A tyrosine on one of the target's helices stands out at this site, amid a stretch of hydrophobic side chains bordered by charged ones. The target is a CRISPR type III-associated protein domain-containing protein from Gammaproteobacteria, possibly just one domain of it, and the binder was a 65-residue helical minibinder.

Target sequence: MSSADKKLKLDFQGYWHVGSGRGEGYHLDAVCLKDNYGLPYVSGKQLKGLLRHAVRRAEAWGWYKDFVLPTGKRQSFEELLFGSESQDLTRFDTFSGMLFVGNATLSEPEYSFLQQADKVQYRQALYQPLYSTAINPETGTAVENSLRGIEVTLPCRLYTELTLKISALESELIAQQKAFLESNTAWQIIEKALPLIDAIGAHRTRGLGEVIVTFED

Starting binder: MKETIEEEFEELFEDAPDASKTLGYIFYNLFKQAKDPKEGEKLIEEFRKAYNEFDKLYKKDKKKR

This is the structural model for those sequences.
């Protein structure tokens, strides 16, 4: 891989739930997001948001004080990597960050194995229900016949490609982006923030989504 | 020495390579649902075969690097 590309590994340590926004049948209030083969993934959009938030916190906490921000219009590593948050500015430079984040999916060998026509049983076995019982608010006891559940995904490892690009249209910002890319510190900035992503998905208070996020060489 | 089918499965699961955490947990989930020792033994055999098939794909992918 070139200095402009990195592979990111999401190593789920337990069961997790990244929802589709839909339920299924009478018993499942939320089902997991799945691709066309029924395999799990984390969208690049969601993962980019997690990365942005981690870098923002690391920067605010002074973790980057020993790194040199290239001179230019962008005043933070977060903004340089992820772009502007505001839609009030012109569309030319305010939406463009340097970082592209792909969908995080199973490894190539795992994907190739599991997408085969005779592996439906294995793809289905990636998921299971996690049930709970509703509580009667007047008595504090379980409501009879009230079993409700969400779908959870088994522990697995997901991978995505991260790419740094010169994305700006204005010459001054282009120069800043080039300086940042040539300094070869962008990946160090991102890597230092990765431990701040310690869970992905919903129901973290129920113990779901624990993850270790690292670069993969 | 493995005395039960459960002990045999646990050894396979613990020995599953880092390269396929997913495959290990798939078969763990299937094995938990086995209704009798004969179904469990069939699943152990199936796990060994699936892992060998996966390992060929994994080694092929490593060579591309």
């Amino acid at each position: 891989m070139s200095s402009a590309d990195k592979k990111l590994k999401l190593d789920f340590q337990g069961y997790w739930h990244v929802g589709s926004g839909r339920g299924e049948g009478y018993h499942l209030d939320a089902v997991c997001l799945k691709d066309n083969y029924g395999l799990p993934y984390v969208s690049g959009k969601q993962l980019k948001g997690l990365l942005r938030h981690a870098v923002r916190r690391a920067e605010a906490w002074g973790w980057y004080k020993d790194f040199v921000l290239p001179t230019g219009k962008r005043q933070s590593f977060e903004e340089l990597l992820f772009g502007s948050e505001s839609q009030d500015l012109t569309r030319f430079d305010t939406f463009s960050g340097m970082l592209f984040v792909g969908n995080a999916t199973l490894s190539e060998p795992e994907y190739s194995f599991l997408q085969q026509a005779d592996k439906v049983q294995y793809r289905q076995a990636l998921y299971q229900p996690l049930y709970s019982t509703a509580i009667n608010p007047e008595t504090g006891t379980a409501v009879e016949n009230s079993l409700r559940g969400i779908e959870v995904t088994l522990p697995c490892r997901l991978y995505t490609e991260l790419t740094l690009k010169i994305s700006a249209l204005e010459s001054e910002l282009i120069a800043q982006q080039k300086a940042f890319l040539e300094s070869n510190t962008a990946w160090q900035i991102i890597e230092k923030a990765l431990p701040l992503i310690d869970a992905i998905g919903a129901h973290r208070t129920r113990g779901l989504g624990e993850v270790i996020v690292t670069f993969e060489d | 020495m493995k005395e039960t089918i459960e002990e045999e499965f646990e050894e396979l699961f613990e020995d599953a390579p880092d390269a396929s955490k997913t495959l290990g947990y798939i078969f763990y989930n299937l094995f938990k649902q086995a209704k009798d020792p004969k179904e469990g033994e069939k699943l152990i055999e199936e796990f060994r075969k699936a892992y060998n098939e996966f390992d060929k794909l994994y080694k092929k992918d490593k060579k591309k690097r």

All structures and binding outcomes here were computed from predicted complexes, not measured.

Initially, the binder's second helix lay against target Tyr122, Leu114 and Leu154, while its third covered target Pro109 and Phe113. Each round edited the best design so far, called the template. Edits always refer to the binder.

## Round 1: L30H+Y58W

L30H+Y58W was a large predicted regression from the starting template. Leu30, in helix 2, had touched target Tyr122 and Ala125; histidine kept only Ala125. In helix 3, Trp58 met target Pro109 as tyrosine had. A polar ring may suit the Tyr122 surface poorly, though neither edit was tested alone.

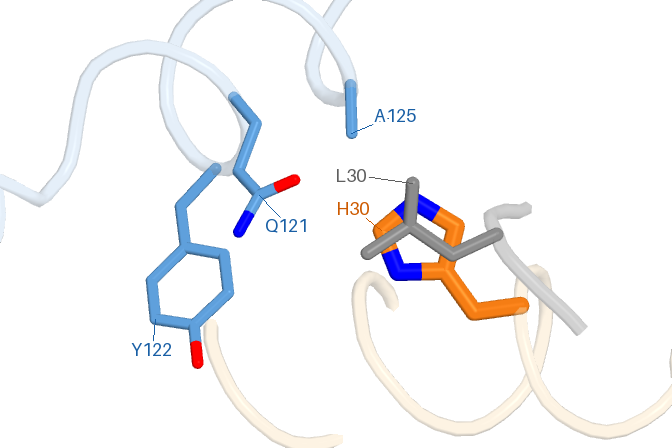
L30H near target Gln121, Tyr122 and Ala125, with the old side chain gray, the new one orange and target residues blue. These views use one predicted model apiece and draw its polar contacts as dashes; only those that persist from model to model count as bonds in the text.

## Round 2: L23A+L57Q

When L23A+L57Q entered the template, predicted binding declined. Leu23 in helix 2 and Leu57 in helix 3 had both rested on target Phe113, with Leu57 also reaching Pro109 and Ser112. Neither replacement held a lasting contact. Shrinking one leucine and making the other polar probably weakened the hydrophobic cover there.

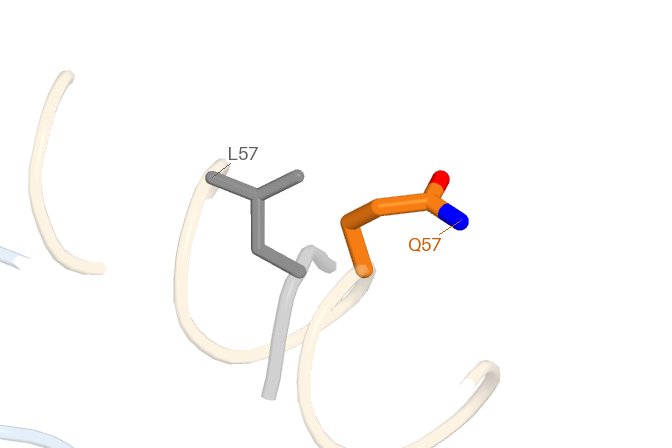
L57Q, with the old binder overlaid on the new pose and no target residue near enough to draw.

## Round 3: A50G+D61L

Variant A50G+D61L showed a loss in computed affinity. Both positions lie in helix 3. Ala50 had grazed target Phe113 and Tyr122, whereas glycine only brushed Phe113. Leu61 added target Glu108 to the aspartate's Pro109 contact. Elsewhere, binder Lys21 lost its salt bridge to target Asp11.

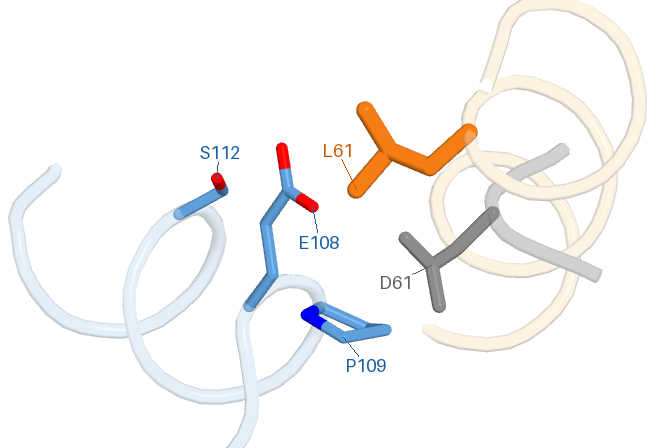
D61L beside target Glu108, Pro109 and Ser112.

## Round 4: D61L

Introducing D61L alone increased predicted affinity, and the edit was carried forward. Leucine again lay against target Glu108 and Pro109, plausibly helping by replacing a negative charge near a glutamate with a nonpolar surface. Binder Ala50 now settled against target Tyr122. The previous loss therefore pointed to A50G, perhaps because glycine removes a useful methyl group and destabilizes helices.

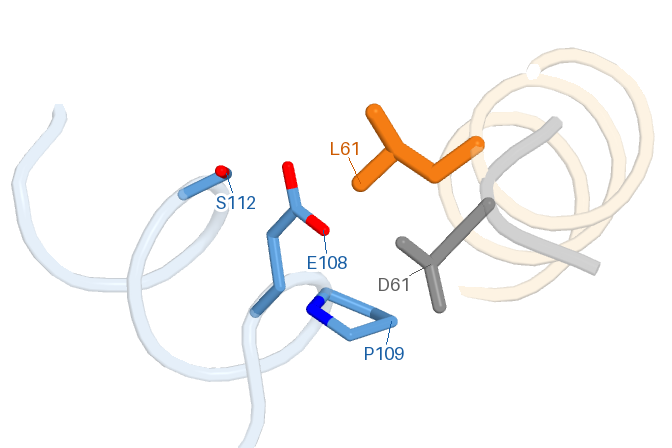
D61L with target Glu108, Pro109 and Ser112.

## Round 5: I26M+E53P+F54Y

Carrying I26M+E53P+F54Y, the design was predicted to bind far more weakly than the template. Met26, in helix 2, kept isoleucine's contacts with target Leu114, Tyr122 and Leu126 and added Ala125. However, Pro53 lost the glutamate's contact with target Phe113 and salt bridge to Lys119, while Tyr54 left target Pro109, Glu110 and Phe113. The pose shifted. Proline inside helix 3 was a likely but unproven cause.

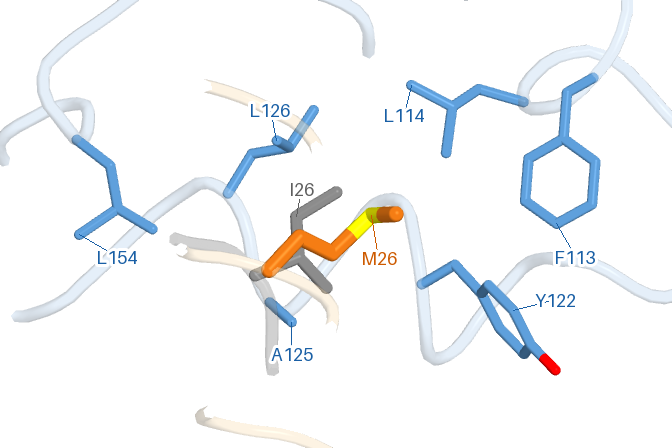
I26M among target Phe113, Leu114, Tyr122, Ala125, Leu126 and Leu154.

## Round 6: P17F+K64M

With P17F+K64M engineered in, the target gained a tighter predicted partner, which became the template. Pro17, in helix 1, had made no consistent contact; Phe17 formed a backbone hydrogen bond to target Arg157. Position 64, in helix 3, stayed off the interface. Binder Ser20 gained a hydrogen bond to target Glu110, while binder Asp18 lost its Arg157 salt bridge. Replacing proline may have let this segment settle differently, but the edits were not separated.

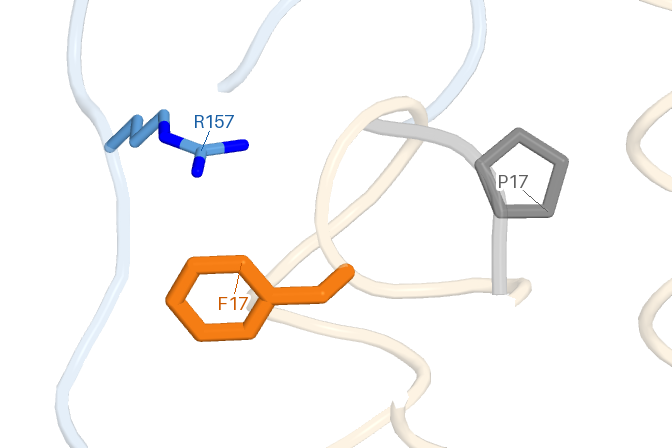
P17F near target Arg157, with the old binder overlaid on the new pose.

## Round 7: L61M

L61M brought essentially no predicted change, so the template stood. Methionine touched target Glu108 and Pro109 just as leucine had, suggesting that either uncharged, greasy side chain could serve here.

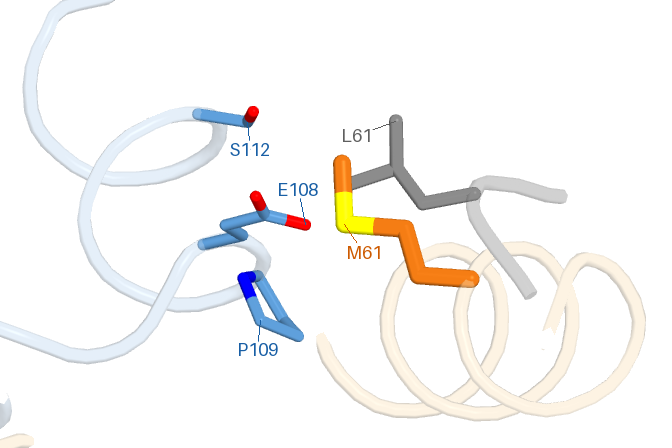
L61M beside target Glu108, Pro109 and Ser112.

## Round 8: Y25M

When Y25M was introduced, modelled binding held steady, and Tyr25 was retained. In helix 2, both residues lay on target Leu154 and Pro155. That nonpolar patch apparently needed neither an aromatic ring nor a hydroxyl.

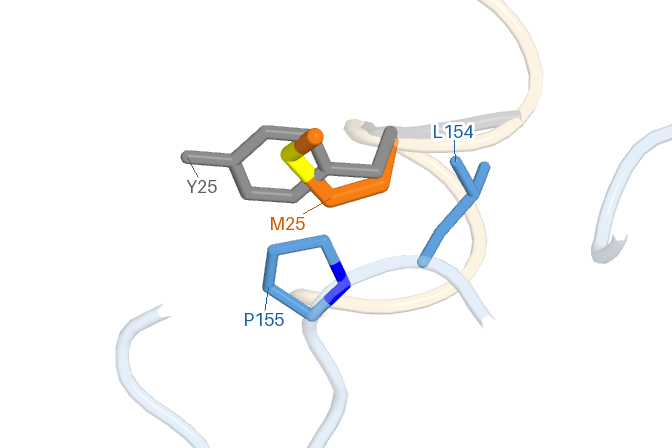
Y25M against target Leu154 and Pro155.

## Round 9: L30M

Variant L30M registered about the same computed affinity and was not adopted. Methionine preserved leucine's contacts with target Tyr122 and Ala125, consistent with their similar size and character. Binder Asn29 lost its hydrogen bond to the Ala125 backbone at no evident net cost.

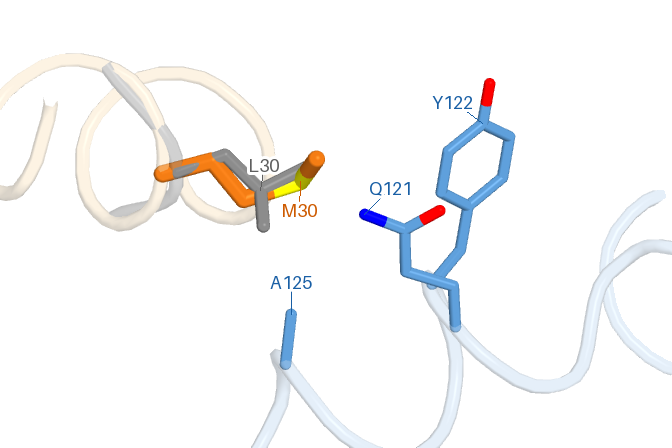
L30M near target Gln121, Tyr122 and Ala125.

## Round 10: E53R

Introducing E53R sharply decreased predicted affinity. Glu53 had lain against target Phe113 and paired with Lys119; arginine merely skimmed Phe113 and Gln116. Reversing the charge removed the salt bridge and probably introduced repulsion from the lysine. Binder Glu46 and Ala50 also lost their packing against target Tyr122.

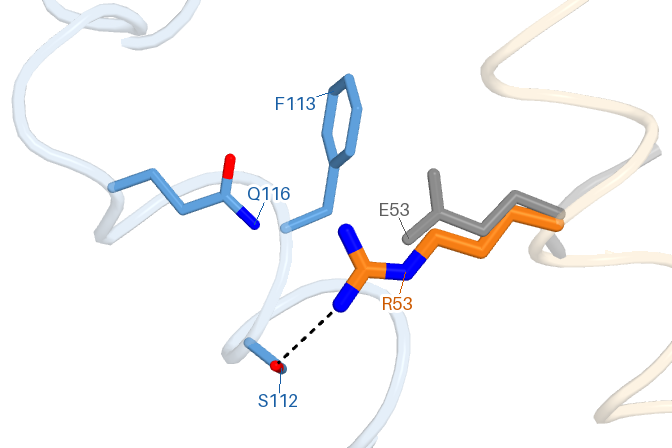
E53R near target Ser112, Phe113 and Gln116, with the old binder overlaid on the new pose.

## Round 11: L30I

Carrying L30I, the design was predicted to bind much like the template, which stayed. Isoleucine kept target Tyr122 and Ala125 and added Gln121, while binder Phe17 and Asp18 lost their backbone hydrogen bonds to target Arg157. Another medium-sized aliphatic residue thus appeared acceptable.

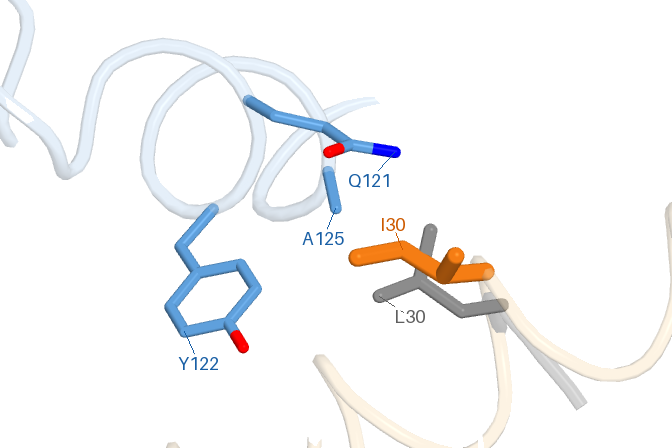
L30I near target Gln121, Tyr122 and Ala125.

## Round 12: L61Y

With L61Y, the target had a roughly unchanged partner in the prediction, and leucine remained. Tyrosine kept the contacts with target Glu108 and Pro109 and added a hydrogen bond to Ser112. That bond may only have replaced one to water.

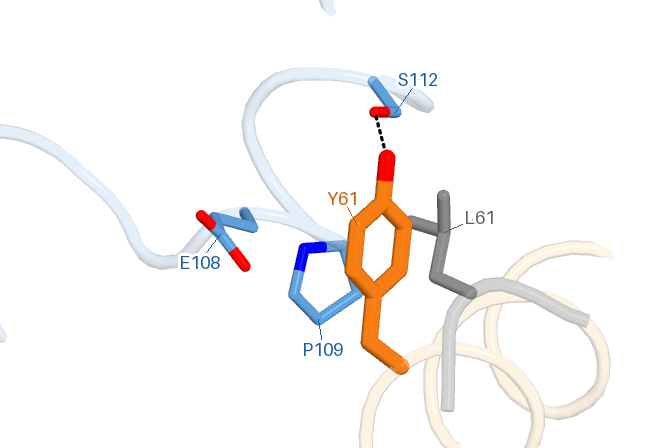
L61Y beside target Glu108, Pro109 and Ser112.

## Round 13: F54M

F54M was a predicted regression from the template. Methionine reached the same target residues as phenylalanine: Pro109, Glu110 and Phe113. A flexible chain probably fitted them less snugly than a flat ring. Binder Glu46 and Ala50 also stopped packing against target Tyr122.

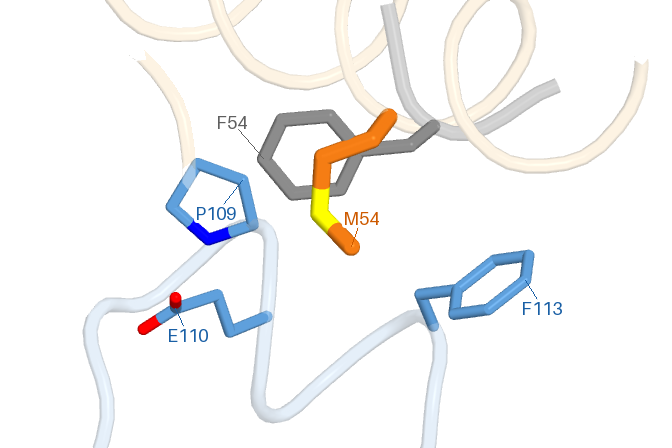
F54M against target Pro109, Glu110 and Phe113.

## Round 14: A50L

When A50L was introduced, predicted binding declined. Alanine had rested on target Tyr122, and leucine additionally reached Phe113 and Lys119. The added contacts did not explain the loss, though crowding was plausible. Taken with the glycine result, this suggested a space best suited to a methyl group.

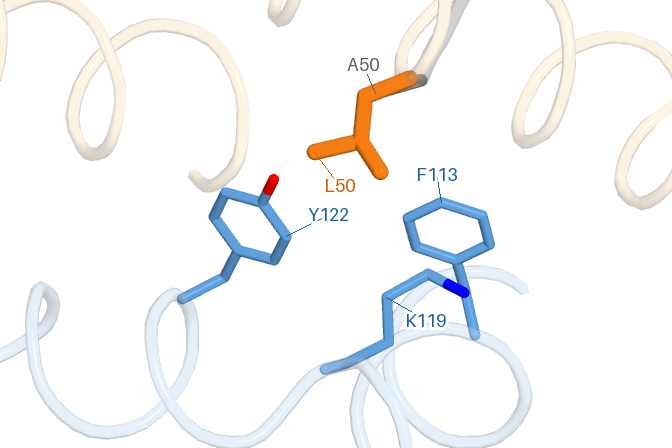
A50L among target Phe113, Lys119 and Tyr122.

## Round 15: L23W+L30F+E46L

Variant L23W+L30F+E46L showed a large loss in computed affinity. Leu23 had only grazed target Phe113, whereas tryptophan pressed on Phe113 and Tyr122. Phe30 added target Gln121 to leucine's contacts. In helix 3, Leu46 gave up the glutamate's hydrogen bond to Tyr122 and scarcely reached it. Binder Ile26 also left target Leu114, and the backbone bonds to target Arg157 disappeared. Extra bulk, the missing Tyr122 bond or both could have been responsible.

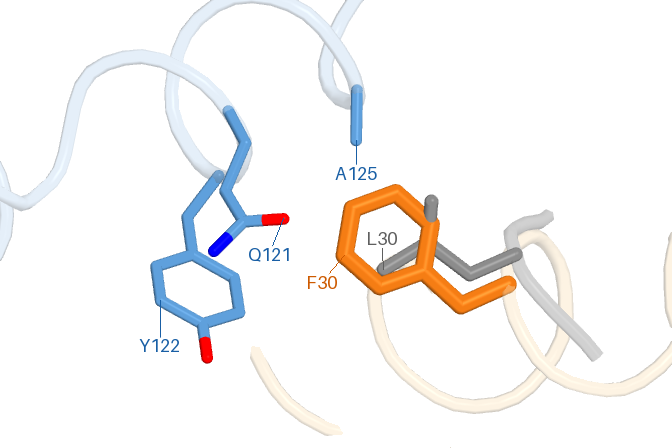
L30F near target Gln121, Tyr122 and Ala125.

## Round 16: E7K+Y51F+L57I

Introducing E7K+Y51F+L57I increased predicted affinity, and all three edits were kept. Positions 7, in helix 1, and 51, in helix 3, had no stable target contact before or after. Ile57 added target Pro109 to leucine's contacts with Ser112 and Phe113. Binder Leu23 regained target Phe113, and binder Glu53 recovered a hydrogen bond to target Gln116. A better fit at position 57 was plausible, but indirect effects of the other edits could not be excluded.

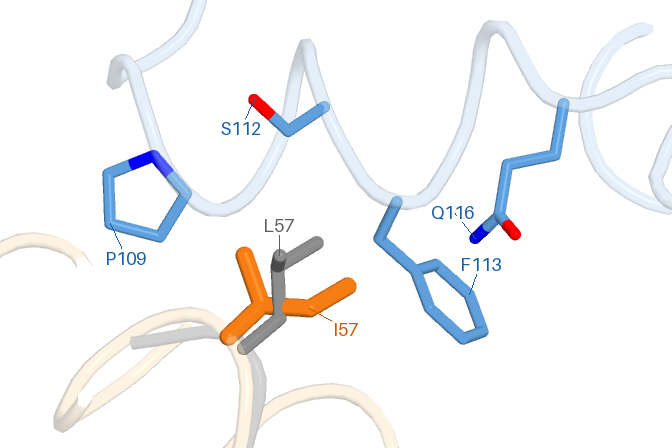
L57I among target Pro109, Ser112, Phe113 and Gln116.

## What the target wants

The best design carried E7K+P17F+Y51F+L57I+D61L+K64M. It was predicted to bind far better than the start, with a confidently modelled interface.

Final binder: MKETIEKEFEELFEDAFDASKTLGYIFYNLFKQAKDPKEGEKLIEEFRKAFNEFDKIYKKLKKMR

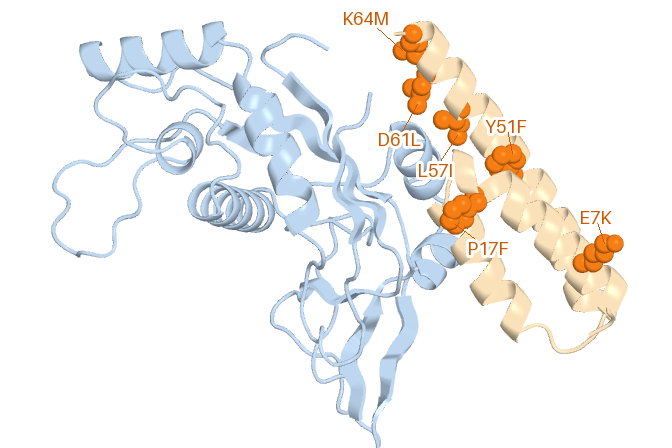
The whole final complex, with the target pale blue, the binder pale orange and side chains that differ from the start as orange spheres.

The predictions favor hydrophobic cover over target Pro109, Phe113 and Tyr122. On the binder, that means phenylalanine at 54, isoleucine or leucine at 57, and alanine at 50, with Leu23 and Ile26 retained. Position 30 accepts leucine, methionine or isoleucine, and position 25 tyrosine or methionine. Position 61 prefers an uncharged residue to aspartate, with leucine, methionine and tyrosine comparable.

Among polar contacts, the clearest preference is for binder Glu53 opposite target Lys119. The best model also pairs binder Glu46 with target Tyr122, binder Lys21 with target Asp11, binder Ser20 and Thr22 with target Glu110, and the binder backbone at 17 and 18 with target Arg157, though none of these was tested in isolation.

The predictions argue against a positive charge at binder position 53, glycine or leucine at 50, and methionine at 54. From combined edits only, they also caution against proline within helix 3, glutamine at 57, alanine at 23, histidine at 30 and bulky rings crowded around target Tyr122.